Mutating a minibinder against a bacterial VapC family toxin

The starting design is a 63-residue helical minibinder that lays its fourth helix against the target, a VapC family toxin from a type II toxin-antitoxin system. Its third helix and N-terminal end make further contacts on either side.

Target sequence: MNYLIDTDVLIDWLRGKKTVLRFFQETKGVLYYSSITRKELLVGCNNISEKERILNLLRTMRIVRVDPVIALKASEFLNKYPNNPLYKSDSLIAATACVKKCFL

Starting binder: QRYSFAYVYRMALKNPDFRRELLRARTFADFERLLRKYGIPPSRNLMLAAMVIKEFLEEEERQ

The predicted pose of the binder on its target:
């Protein structure tokens, strides 16, 4: 099964959460991350050591850029569920999972 | 750990009432109410999961 790894999972990995460490050790499918997720992590990191650790982990995964197909899908989510309290990034992450057929 | 994307997806595959209600959901509040009805915490991640799973199911019905 393929997974789209989000910001929260990568933060838990940095903090040594055992269930996340085990997940990365045991998963057999392809692991993806969104270019949005990389941007969020790098903006949020104040520690060069943490940045290097995250970037090293991301090198083992496949990046998914926000292309026109994903952008259109994200817009469809926003139109389909008006007045939803989700952040703009949530709609893009959900759209990415839909287009790539990944578990979140 | 107990509640995951896979857990919600399995619920949608095995429980016809849950699946029907998920496909009928029209608002963020509908998803929250559905998850609470079935004892699933309506966290942000599980709300996103429900929305994505609805899209997976709708795609299957079109095919």
């Amino acid at each position: 099964m393929n997974y789209l790894i989000d910001t929260d999972v990568l933060i838990d990995w940095l903090r040594g959460k055992k269930t996340v460490l085990r997940f990365f050790q045991e998963t057999k499918g392809v692991l993806y991350y969104s270019s949005i997720t990389r941007k969020e992590l790098l903006v949020g990191c104040n520690n060069i050591s943490e940045k290097e650790r995250i970037l090293n982990l991301l090198r083992t995964m496949r990046i998914v850029r926000v292309d026109p197909v994903i952008a259109l899908k994200a817009s469809e989510f926003l139109n389909k569920y008006p007045n939803n309290p989700l952040y703009k990034s949530d709609s893009l992450i959900a759209a990415t999972a839909c287009v790539k057929k990944c578990f979140l | 750990q107990r509640y995951s994307f896979a857990y919600v997806y399995r619920m949608a595959l095995k429980n016809p009432d849950f699946r029907r209600e998920l496909l009928r959901a029209r608002t963020f509040a509908d998803f929250e109410r559905l998850l609470r009805k079935y004892g699933i915490p309506p966290s942000r991640n599980l709300m996103l999961a429900a929305m994505v799973i609805k899209e997976f199911l709708e795609e299957e019905e079109r095919q």

All structures and binding effects here come from evaluating modelled interfaces, and none was measured.

On helix 4, binder Leu48, Met51 and Val52 cover a mostly nonpolar surface that includes target Phe77, Leu86, Ala94 and Cys98. Around them, binder Arg44 pairs with target aspartates, and Glu55, Glu58 and Glu59 with target lysines. Mutations always refer to the binder, and the parent is the best design so far.

The first variant is F5V/L48F/E55R. Binder Phe5 rests on target Phe103 and Leu104, Leu48 on target Leu86 and Asp90, and Glu55 forms salt bridges with target Lys73 and Lys80. Predicted affinity falls sharply, and the model finds no reliable placement for the binder. Arginine between lysines is a plausible cause, though either hydrophobic swap could contribute.

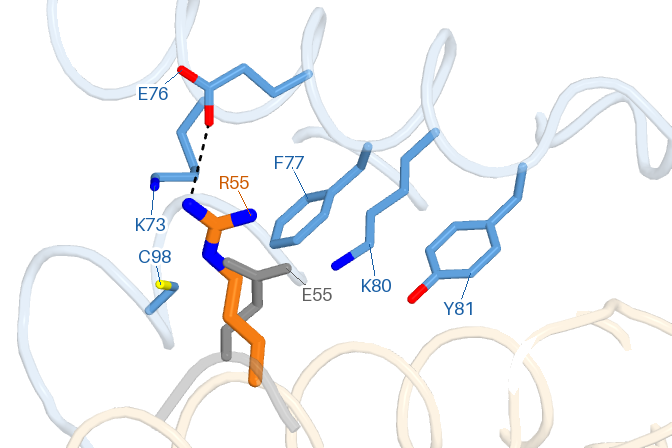
E55R near target Lys73, Phe77 and Lys80, with the old side chain gray, the new one orange and target residues blue. The close-ups each come from a single predicted structure, whose polar contacts are dashed; the text goes by what most predictions agree on, which may be fewer bonds.

F28N/V52Y/E55R repeats that charge reversal while changing binder Phe28, which lies along the target's Asn84, Pro85 and Leu86 loop, and Val52, which sits against target Ala94, Ala97 and Cys98. The variant comes out far behind in the prediction. No dependable pose emerges, but tyrosine may be too large for the valine's space, and asparagine gives up a broad nonpolar face.

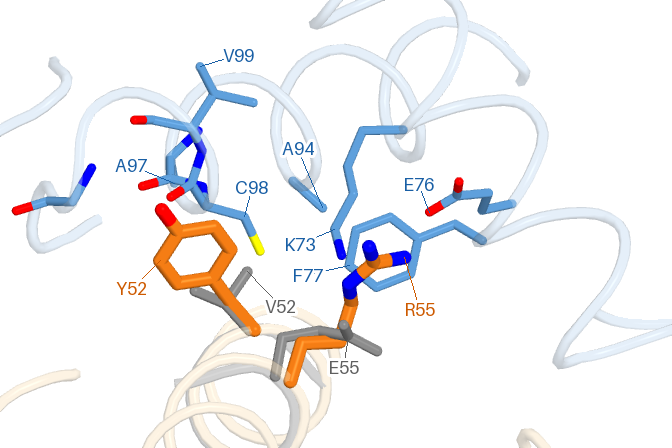
V52Y and E55R, overlaid on the parent's pose, near target Lys73, Ala94, Ala97 and Cys98.

K54H/E55Q neutralizes neighboring charges. Binder Lys54 hydrogen bonds to target Tyr81 but sits close to the like-charged Lys80, one of Glu55's partners. The pair is predicted to be harmless, and the parent stays. His54 only grazes the target, while Gln55 hydrogen bonds to target Lys73 and still touches Phe77 and Cys98. Relief of repulsion may offset the lost salt bridges.

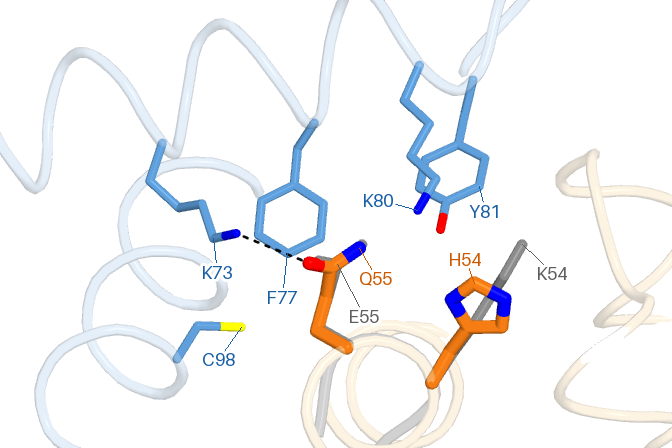
K54H and E55Q beside target Lys73, Lys80 and Tyr81.

R44E/K54V alters binder Arg44, which pairs with target Asp8 and Asp90, and removes Lys54 from beside target Lys80 and Tyr81. By the model, this variant is less likely to bind. Its pose is uncertain, but a glutamate facing aspartates would turn attraction into repulsion.

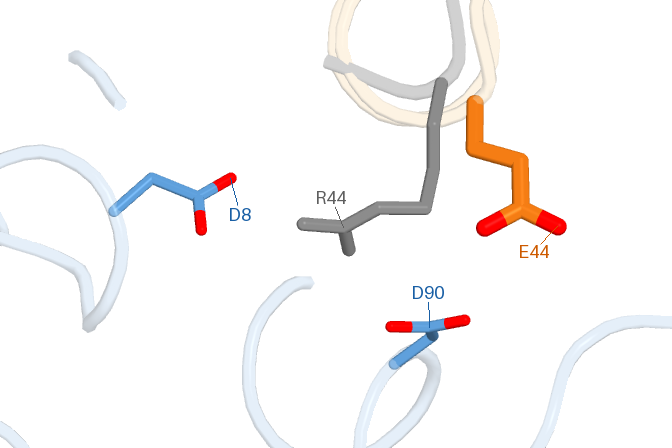
R44E with target Asp8 and Asp90.

F5Y/F28M/F31A replaces binder phenylalanines that contact, respectively, target Phe103 and Leu104, the loop around Pro85, and Tyr81. The modelled interface deteriorates badly, leaving no trustworthy pose. Removing both rings from helix 3 may cost target contact and weaken the binder's own packing.

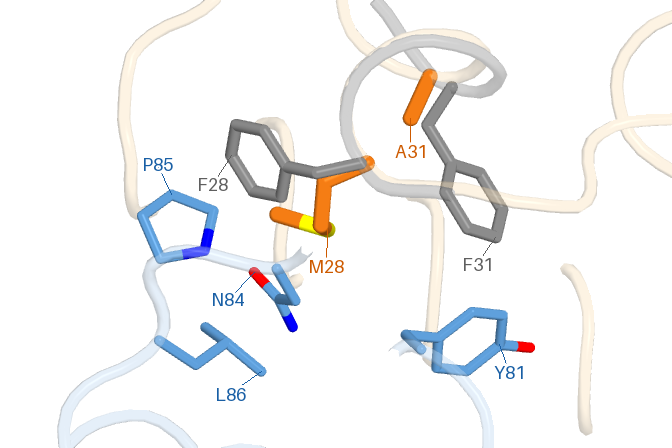
F28M and F31A near target Tyr81, Asn84, Pro85 and Leu86.

F28Y/E55Q adds a hydroxyl to the binder ring on that same target loop and uncharges the partner of target Lys73 and Lys80. Predicted affinity holds about level, so the parent is retained. Tyr28 keeps the loop contacts, Gln55 touches only target Cys98, and binder Met51 loses target Phe77. With Lys54 still present this time, the salt bridges from position 55 look dispensable.

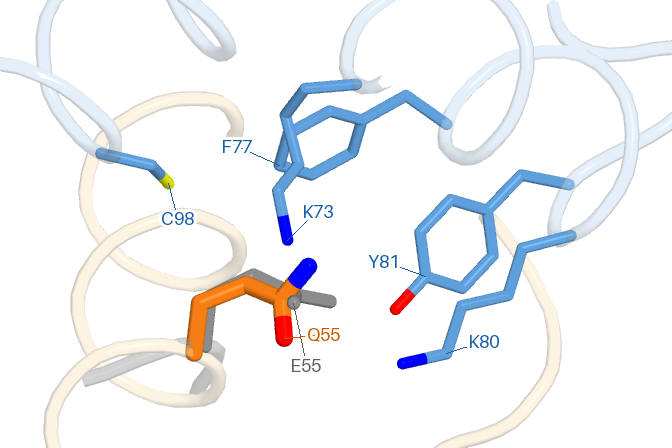
E55Q among target Lys73, Phe77, Lys80 and Cys98.

In F5L/A25V/E59I, the binder residues replaced are Phe5, on target Phe103 and Leu104; Ala25, at the fringe of target Tyr81; and Glu59, paired with target Lys101. The combination is predicted to be very harmful. The binder cannot be placed with confidence, so the lost ring, lost charge and bulkier loop residue all remain suspects.

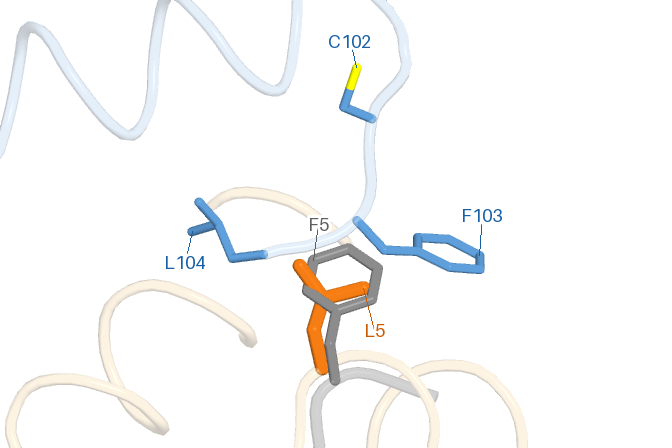
F5L beside target Cys102, Phe103 and Leu104.

L48M/F56R changes binder Leu48, against target Leu86 and Asp90, and Phe56, against target Lys101. Predicted affinity rises, and this becomes the parent. Met48 additionally reaches target Ala94, while Arg56 lies along target Cys98 and Lys101 and hydrogen bonds to the Cys102 backbone. Flexible packing and the new polar anchor may both help, even though binder Arg44 loses its salt bridge to target Asp8.

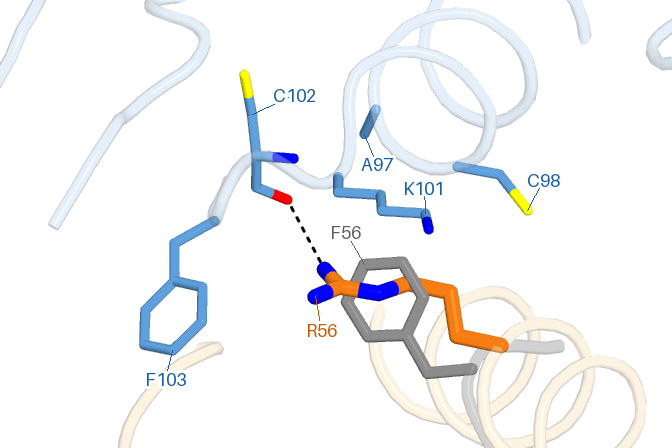
F56R with target Cys98, Lys101 and Cys102.

R26E/F28M/R56M takes that arginine off the target backbone. It also changes binder Arg26, which skims target Lys80 and Tyr81, and Phe28, which now spans target Tyr81 and the adjoining loop. This one comes out behind in the prediction. Glu26 stays peripheral, Met28 misses target Leu86, and Met56 keeps the contacts with target Cys98 and Lys101 but not the hydrogen bond. Either loss could account for the decline.

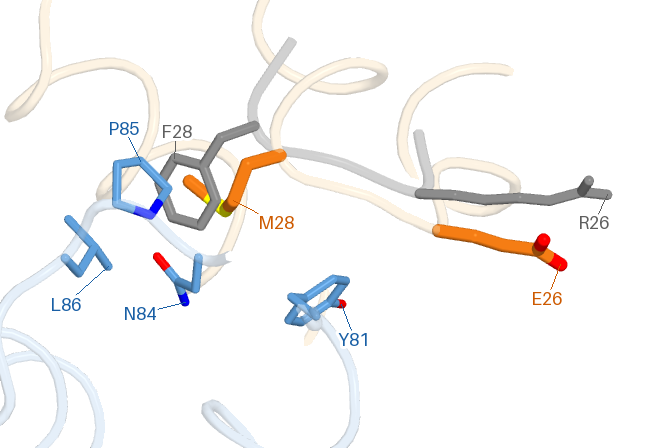
R26E and F28M near target Tyr81, Asn84, Pro85 and Leu86.

F5Y/K54Y/E55T revisits binder Phe5, on target Phe103 and Leu104, along with Lys54 and Glu55. In this parent both of the latter hydrogen bond to target Tyr81, and Glu55 pairs with Lys80. The modelled interface deteriorates. Tyr5 keeps its predecessor's contacts, Tyr54 hydrogen bonds to target Lys80, and Thr55 touches Phe77 and Cys98. Since glutamine was tolerated at 55, threonine's shorter reach and poorer fit to a helix may matter more than the charge.

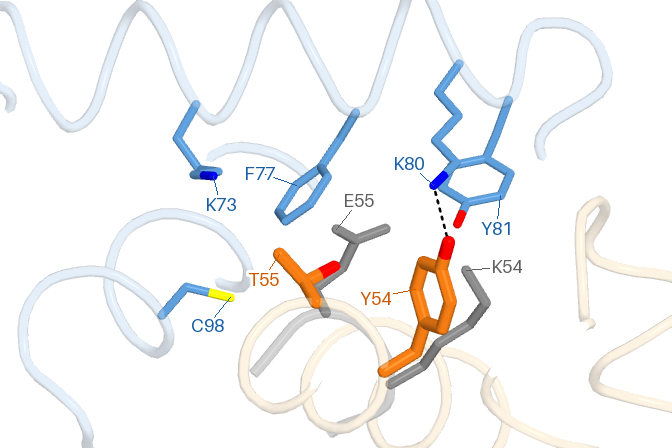
K54Y and E55T near target Phe77, Lys80, Tyr81 and Cys98.

F28E/M47L/M48E puts acids in place of binder Phe28, on the target's Tyr81 to Leu86 stretch, and Met48, on target Leu86, Asp90 and Ala94. Binder Met47 has no consistent contact. The model rates the variant far less likely to bind and settles on no pose. Burying carboxylates on nonpolar surface, one next to Asp90, is probably costly.

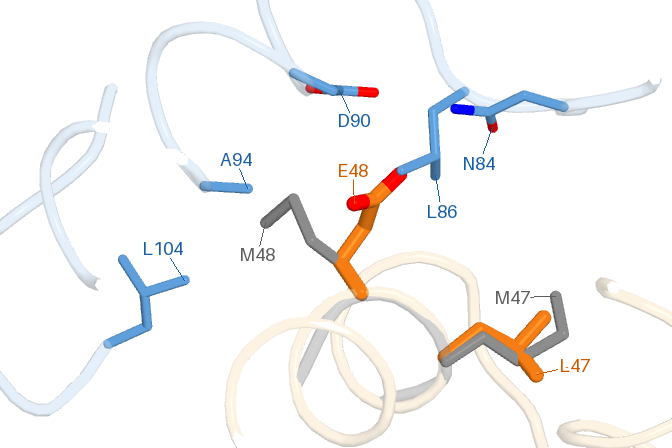
M47L and M48E, overlaid on the parent's pose, near target Leu86, Asp90 and Ala94.

Y9L/R44I/E55Y alters binder Tyr9, on target Phe103; Arg44, now against target Leu86 and Tyr87; and Glu55, beside target Phe77, Lys80 and Tyr81. Predicted affinity drops steeply, with no credible docking. Isoleucine brings no charge to the acidic region near 44, and tyrosine may crowd the site at 55.

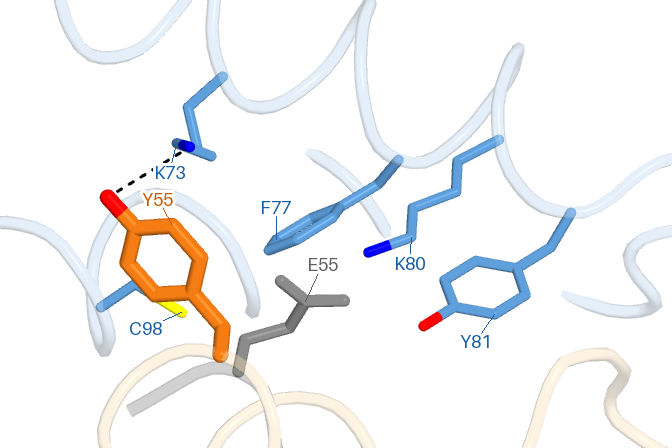
E55Y among target Phe77, Lys80, Tyr81 and Cys98.

Y9T/K54L/E55Y again removes the binder ring from target Phe103, and replaces both Lys54 and Glu55 at target Lys80 and Tyr81. The prediction puts it far behind, and its placement is unresolved. E55Y is shared with the previous variant, which fits the crowding idea, but both also lose Tyr9.

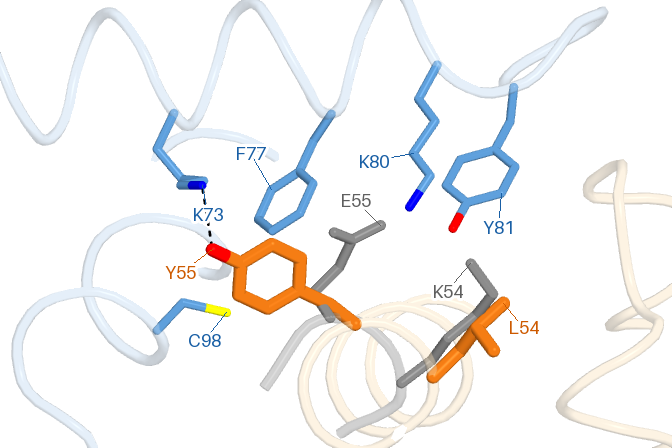
K54L and E55Y beside target Phe77, Lys80 and Tyr81.

Q1Y/F5A/F31M changes binder Gln1, which has no regular partner, Phe5, on target Phe103 and Leu104, and Phe31, on target Tyr81. These mutations are predicted to be strongly harmful. There is no reliable structure to inspect, though alanine offers little nonpolar surface and methionine may not replace the ring against Tyr81.

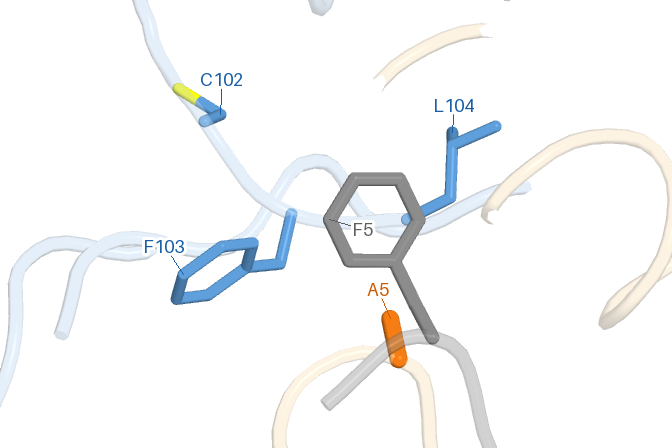
F5A near target Cys102, Phe103 and Leu104.

Y9P/T27S/M47R changes binder Tyr9, against target Phe103; Thr27, which just brushes target Tyr81; and Met47, which lacks a stable contact. The modelled interface improves, making this the parent. Pro9 still touches Phe103, while Ser27 and Arg47 remain marginal. The larger change is at the binder's N-terminal end: Phe5 leaves target Phe103 and Leu104 for a patch including Val9 and Phe23, and binder Tyr3 hydrogen bonds to target Asp12. Proline may encourage this shift by reshaping helix 1, though it is not tested alone.

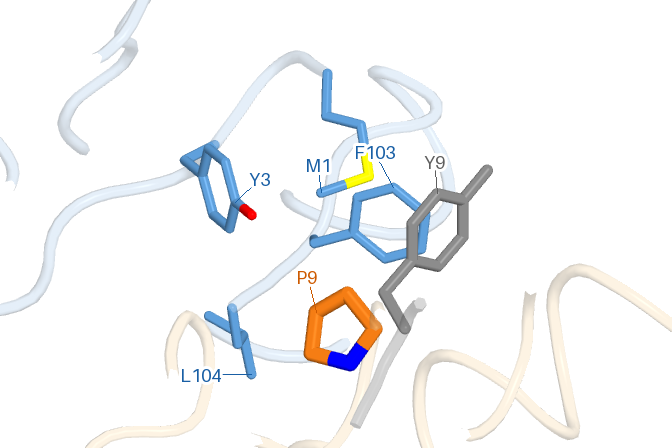
Y9P, with the two binders superimposed, near target Met1, Tyr3, Phe103 and Leu104.

Y3H/N45I/R47I replaces binder Tyr3, which lies on target Val9, Asp12, Thr19 and Val20; Asn45, hydrogen bonded to target Asp8; and Arg47, at the edge of target Pro85. Predicted affinity falls a long way. His3 and Ile47 make no lasting contact, and Ile45 rests against target Asp6. Trading a hydrogen bond for a nonpolar group among aspartates probably hurts, and the loosened N-terminal end may add to it.

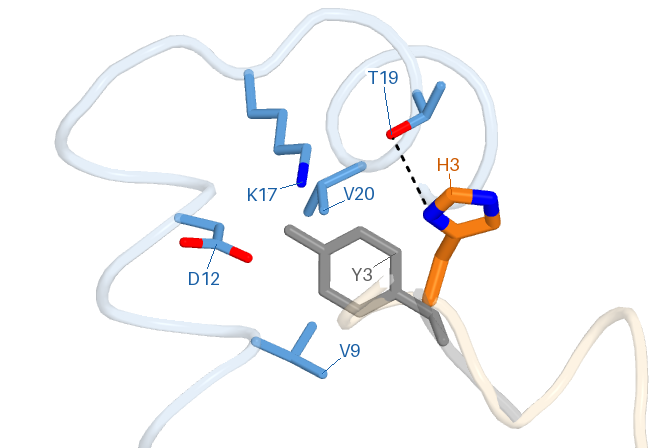
Y3H near target Val9, Asp12, Thr19 and Val20.

F5I/R44K/K54H changes binder Phe5, now on target Tyr3, Val9, Thr19, Val20 and Phe23; Arg44, paired with target Asp90; and Lys54, still near target Lys80 and bonded to Tyr81. The variant comes out ahead in the prediction and is kept. Ile5 fits against target Val9 and Phe23, binder Ala6 gains target Tyr3 and Phe23, and Lys44 preserves the salt bridge. His54 hardly meets the target. A closer N-terminal fit and less repulsion may outweigh the contacts that binder Tyr3 loses, but no mutation is isolated.

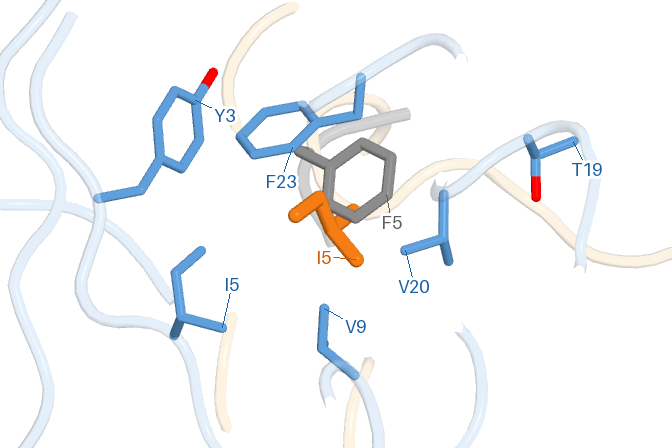
F5I near target Tyr3, Val9, Thr19 and Phe23.

That variant is the overall best, carrying F5I/Y9P/T27S/R44K/M47R/L48M/K54H/F56R. Its interface is confidently modelled, and its predicted affinity is far above that of the start.

Final binder: QRYSIAYVPRMALKNPDFRRELLRARSFADFERLLRKYGIPPSKNLRMAAMVIHERLEEEERQ

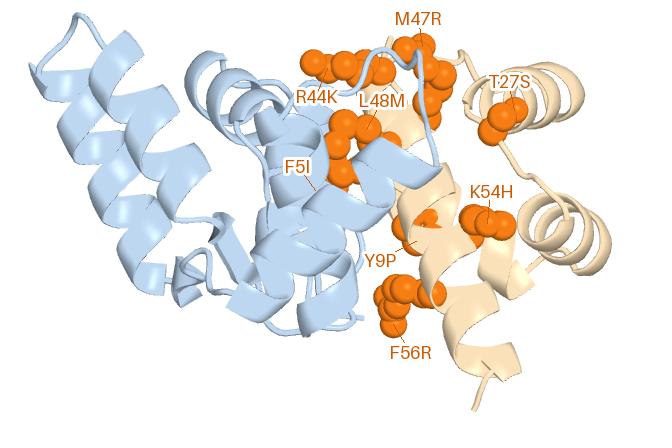
The final complex, with the target pale blue, the binder pale orange and side chains that differ from the start as orange spheres.

For this target, the predictions favor a nonpolar center on helix 4: methionine at binder positions 48 and 51 and a compact valine at 52, covering target Phe77, Leu86, Ala94 and Cys98. They favor aromatic rings at 28 and 31 against target Tyr81 and its loop. Isoleucine at 5 suits target Val9 and Phe23, at least in the arrangement seen with Pro9.

Around the rim, they favor a positive residue at 44 for target Asp90, asparagine at 45 for Asp8, and arginine at 56 for the backbone around Cys102. Near target Lys80, glutamate stays at 55 and 58, with glutamine tolerated at 55 and histidine at 54. The choices to avoid, by the model, are acids at 28, 44 or 48, nonpolar residues at 44 or 45, tyrosine at 52, and arginine or tyrosine at 55. Each of these appears only alongside other mutations, so they are leads to test individually.